Student: The target is a DUF952 domain-containing protein from the Terrabacteria group, with this sequence: MSVATGPAADERVTYLHLVPEPVWRANQREEYFPEAFDREGFIHCTIGDAELIAAANRFYVEDPRSFLVLTLDPARITSPVTIEDPRSVFPHIFGPLNRDAVIGTRRMSRDAGGTFLSIEPAGPMEQ

The starting design is a 63-residue minibinder: MSPRLRRIIRLLRAWFRARGYRLRVEGDRVYLSPIPNEGPGVELTEAQLERMAAYVRRLEARQ

How does it sit?

Tutor: Its first helix lays Trp15 against target Phe37 and Gly41, while Arg19 hydrogen-bonds to the backbone of target Asp38. From its strands, Tyr21 and Leu32 reach target Phe94, and Val42 and Leu44 cover target Pro80. Its second helix brings Arg51 to target Glu31, and Met52 and Tyr55 to target Phe37. All structures and binding effects here are computed, and only experiments could confirm them.

Student: Binder Val42 rests on target Pro80 and Thr82. What does V42I do?

Tutor: Computed binding hardly moves, so the starting design remains the working design. Isoleucine touches the same residues, and its extra carbon seems to add little.

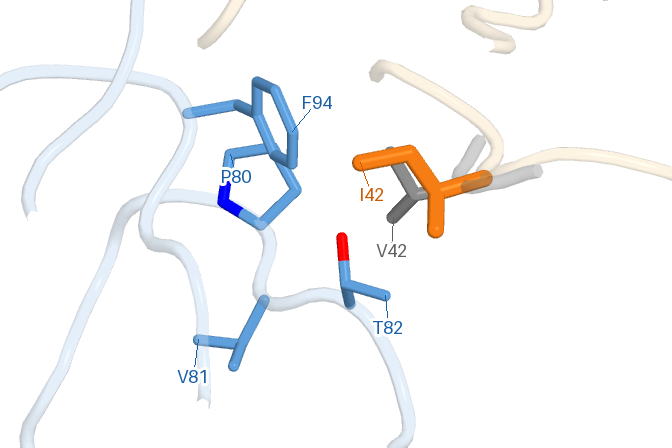
V42I beside target Pro80, Val81, Thr82 and Phe94, with the old side chain gray, the new one orange and target residues blue. The close-ups each come from a single predicted structure, whose polar contacts are dashed; the text goes by what most predictions agree on, which may be fewer bonds.

Student: And P34Y+E43V? Binder Pro34 only grazes target Glu84, and Glu43 only grazes target Pro80.

Tutor: Computed binding goes down, and the variant has no reliable placement on the target. Such faint original contacts don't explain the loss, and either mutation could be responsible.

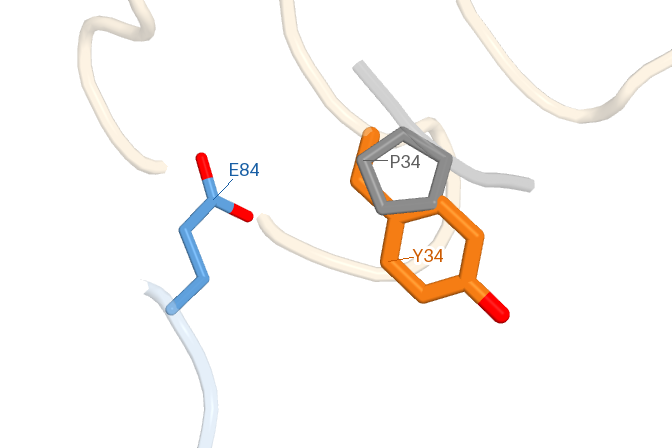
P34Y near target Glu84.

Student: W15Y+Y55F changes binder Trp15, on target Phe37 and Gly41, and Tyr55, on target Phe33 and Phe37.

Tutor: It sends computed binding down sharply, leaving the pose uncertain. Both positions stay aromatic, so perhaps ring size or hydroxyl placement matters, but their effects can't be separated here.

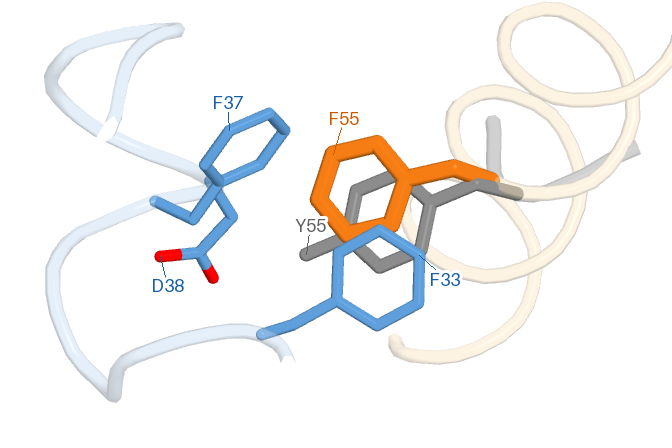
Y55F with target Phe33, Phe37 and Asp38.

Student: What about R19N+R51Y? Binder Arg19 meets target Asp38, Arg39 and Glu40, and Arg51 forms a salt bridge with target Glu31.

Tutor: There is a large fall in computed binding, with no dependable pose. Together the mutations remove positive charges facing acidic target residues, which is a plausible cause.

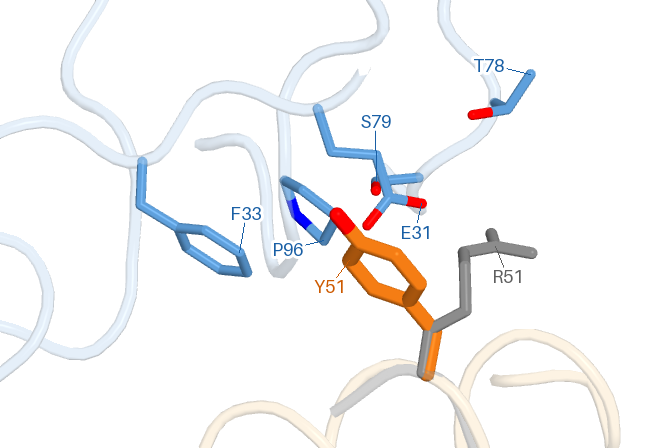
R51Y, with the variant laid onto the earlier design's pose, near target Glu31, Phe33, Thr78, Ser79 and Pro96.

Student: L32F+Y55F alters binder Leu32, which lies against target Phe94, along with Tyr55 on target Phe33 and Phe37.

Tutor: Computed binding goes down, and no convincing arrangement emerges. A ring at 32 might crowd the interface, or the missing hydroxyl at 55 might matter.

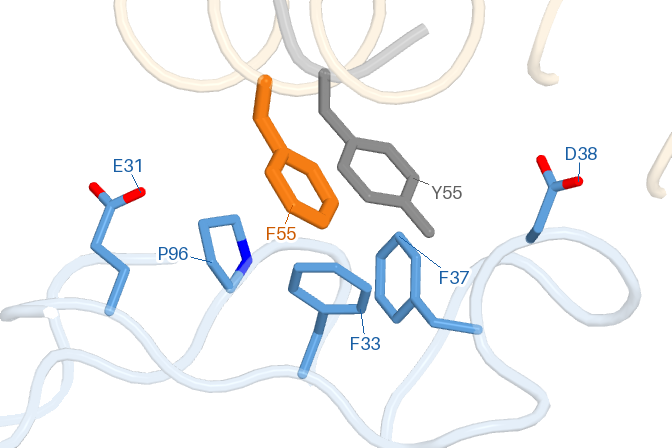
Y55F among target Glu31, Phe33, Phe37, Asp38 and Pro96.

Student: Suppose that same Leu32, on target Phe94, changes alone, as L32I?

Tutor: That leaves computed binding about level. Isoleucine still meets target Phe94, while binder Phe16 picks up target Gly41 and binder Pro34 settles against target Glu84. A similarly sized hydrocarbon apparently serves equally well. The working design is still the starting one.

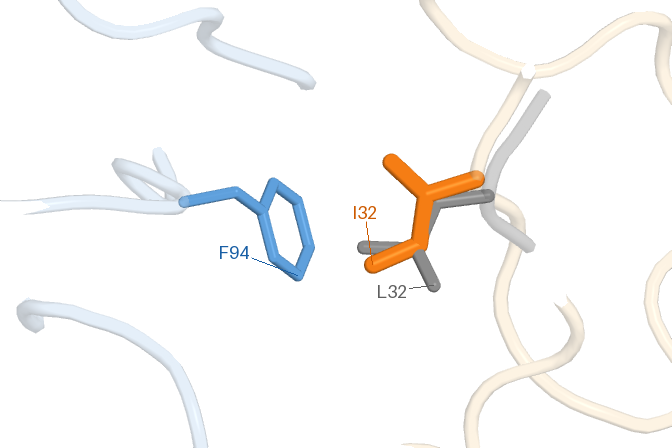
L32I next to target Phe94.

Student: G41A is in a binder loop, where the glycine has no lasting contact with the target.

Tutor: Computed binding goes up a great deal, and this becomes the working design. Alanine makes no lasting contact either, but binder Pro40 now reaches target Thr82, Val42 reaches target Phe94, and Phe16 reaches target Gly41. Alanine allows fewer backbone shapes than glycine, so it may steady the loop and position its neighbours.

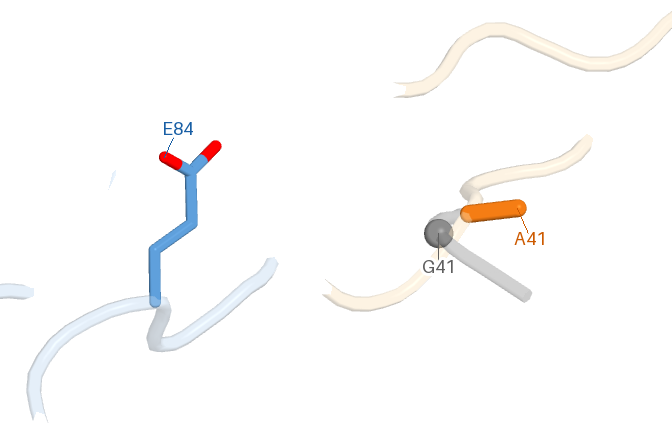
G41A near target Glu84.

Student: On that background, what happens with W15R+Y55W? Binder Trp15 now touches target Phe37, Asp38 and Gly41, and Tyr55 still touches target Phe33 and Phe37.

Tutor: Down goes computed binding, by a wide margin, and the pose can't be trusted. Arginine puts a charge where a ring lay against target Phe37, and tryptophan may be too bulky at 55. Either could be at fault.

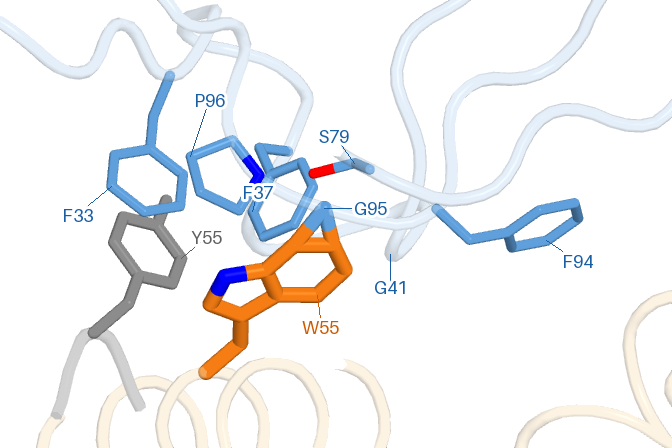
Y55W with target Phe33, Phe37, Gly41, Ser79, Phe94, Gly95 and Pro96.

Student: Binder Leu44 sits on target Pro80. How does L44F fare?

Tutor: Computed binding goes up, so L44F joins G41A in the working design. The ring spans target Pro80 and Phe94, probably filling nonpolar space that leucine could not. Binder Tyr55 also gains a hydrogen bond to target Asp38, and Arg51 one to the backbone of target Thr78, although the first helix gives up some packing.

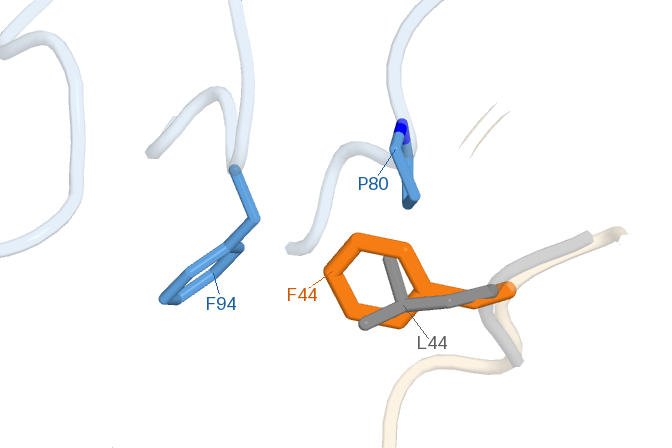
L44F with target Pro80 and Phe94.

Student: E43I+R51A replaces binder Glu43, which just brushes target Pro80, and Arg51, which bonds to target Glu31 and Thr78.

Tutor: The pair brings computed binding down. Ile43 is as peripheral as the glutamate, Ala51 only skims target Glu31 and Pro96, and binder Phe44 slips off target Phe94. Losing the arginine's salt bridge and hydrogen bond is the likelier cause, though that mutation isn't isolated.

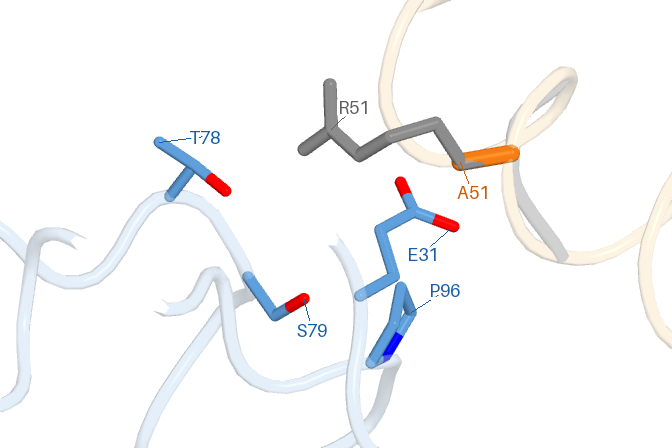
R51A near target Glu31, Thr78, Ser79 and Pro96.

Student: What about Y55F by itself? Binder Tyr55 lies on target Phe33 and Phe37 and hydrogen-bonds to target Asp38.

Tutor: Computed binding goes down. The ring keeps its packing but loses the hydrogen bond, and a new salt bridge from binder Arg19 to target Asp38 doesn't compensate. The hydroxyl therefore seems useful, and its absence may have contributed to the earlier losses involving Y55F.

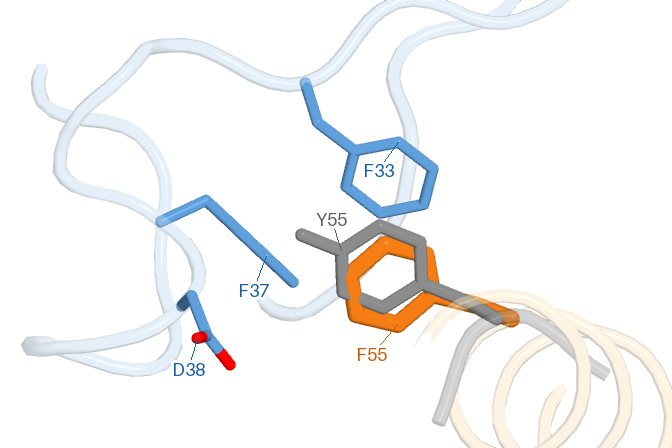
Y55F beside target Phe33, Phe37 and Asp38.

Student: Binder Val42 now nestles against target Pro80 and Phe94. What does V42Y give?

Tutor: A steep drop in computed binding, and no credible pose. Since isoleucine was tolerated earlier, this spot probably accepts a compact branched side chain but lacks room for tyrosine.

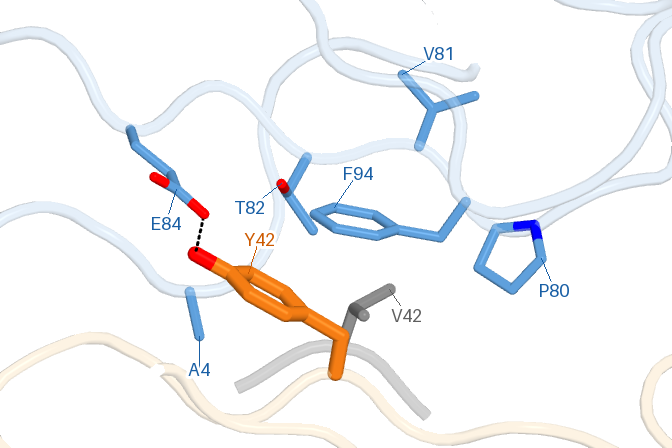
V42Y among target Ala4, Pro80, Val81, Thr82, Glu84 and Phe94.

Student: In Y21R+M52V, binder Tyr21 starts out against target Phe42 and Phe94, and Met52 against target Phe37 and Gly95.

Tutor: Computed binding goes up, and both mutations enter the working design. Arg21 keeps contact with target Phe94 and adds a salt bridge to target Glu84, while Val52 touches the target only lightly. Binder Arg19 gains a salt bridge to target Asp38, and Tyr55 loses its bond to that side chain. The new charge pairs are an appealing explanation, but neither mutation can take the credit alone.

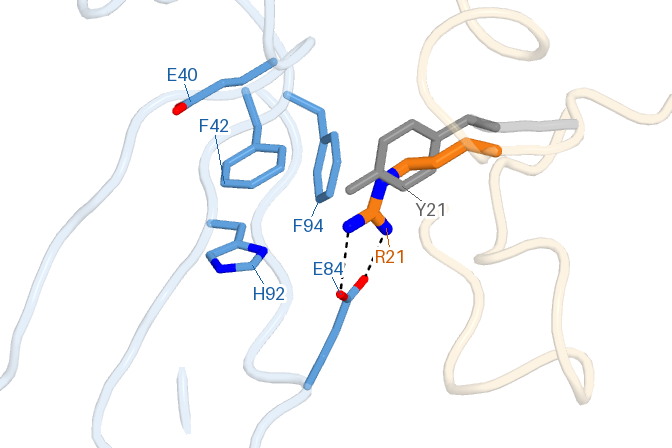
Y21R with target Glu40, Phe42, Glu84, His92 and Phe94.

Student: And W15F, where binder Trp15 covers target Phe37, Asp38 and Gly41?

Tutor: Computed binding is essentially unchanged, and Trp15 stays. Phenylalanine still covers target Phe37 and Gly41. Binder Phe16, Arg19 and Val52 gain packing, perhaps offsetting the loss of Arg19's salt bridge and Tyr55's backbone hydrogen bond to target Asp38. A smaller nonpolar ring seems adequate.

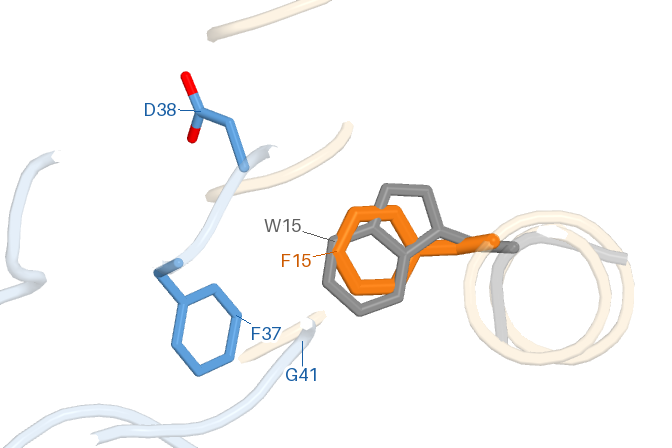
W15F beside target Phe37, Asp38 and Gly41.

Student: Binder Leu59 leans on target Asp38. Does L59H matter?

Tutor: It makes no real difference to computed binding and isn't kept. Histidine only skims the aspartate, suggesting that this contact contributes little.

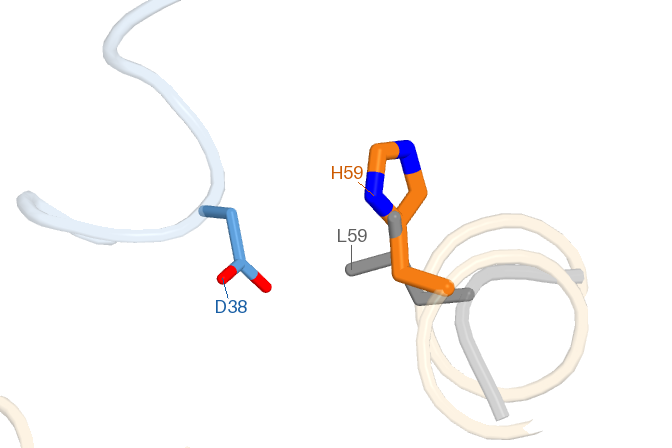
L59H near target Asp38.

Student: F16Y+F44Q changes binder Phe16, in faint contact with target Gly41 and Phe94, and Phe44, on target Pro80 and Phe94.

Tutor: Computed binding goes far down. Tyr16 only grazes target Gly41, and Gln44 has little contact with either of the ring's former partners. A polar side chain on that nonpolar patch is the likely problem, consistent with the gain from L44F, though F16Y may contribute.

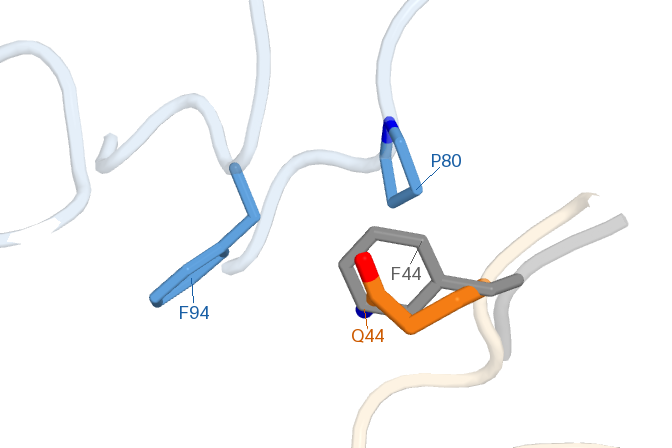
F44Q with target Pro80 and Phe94.

Student: Which design comes out best overall?

Tutor: The one carrying Y21R+G41A+L44F+M52V. Its computed binding is far above the start, and its interface is confidently predicted. Its sequence is: MSPRLRRIIRLLRAWFRARGRRLRVEGDRVYLSPIPNEGPAVEFTEAQLERVAAYVRRLEARQ

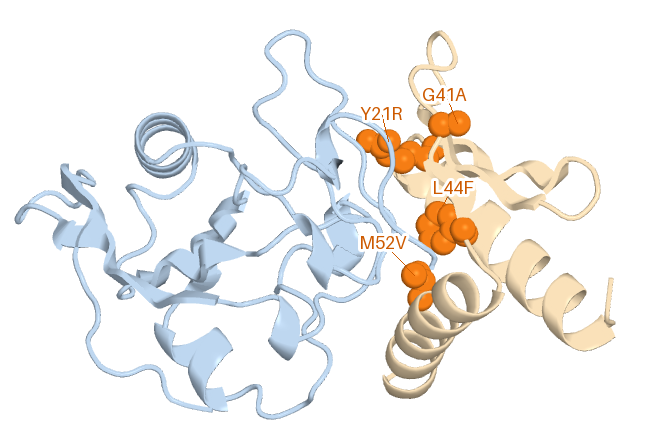
The final complex, with the target pale blue, the binder pale orange and side chains that differ from the start as orange spheres.

Student: So what does this target want from a binder?

Tutor: The predictions favor nonpolar cover for target Pro80 and Phe94: phenylalanine at binder position 44, and valine, leucine or isoleucine-sized side chains nearby, specifically valine or isoleucine at 42 and leucine or isoleucine at 32. They favor alanine over glycine in the loop at 41. Around target Phe37, they favor tryptophan or phenylalanine at binder 15 and tyrosine at 55, with its hydroxyl toward target Asp38. Binder arginines at 19, 21 and 51 pair with target Asp38, Glu84 and Glu31, though these were only changed alongside other positions.

The clearest things to avoid are tyrosine at binder 42 and removing the hydroxyl at 55. With less certainty, the predictions also argue against a polar residue at 44, a charge at 15, and stripping the arginines that face the target's acidic residues.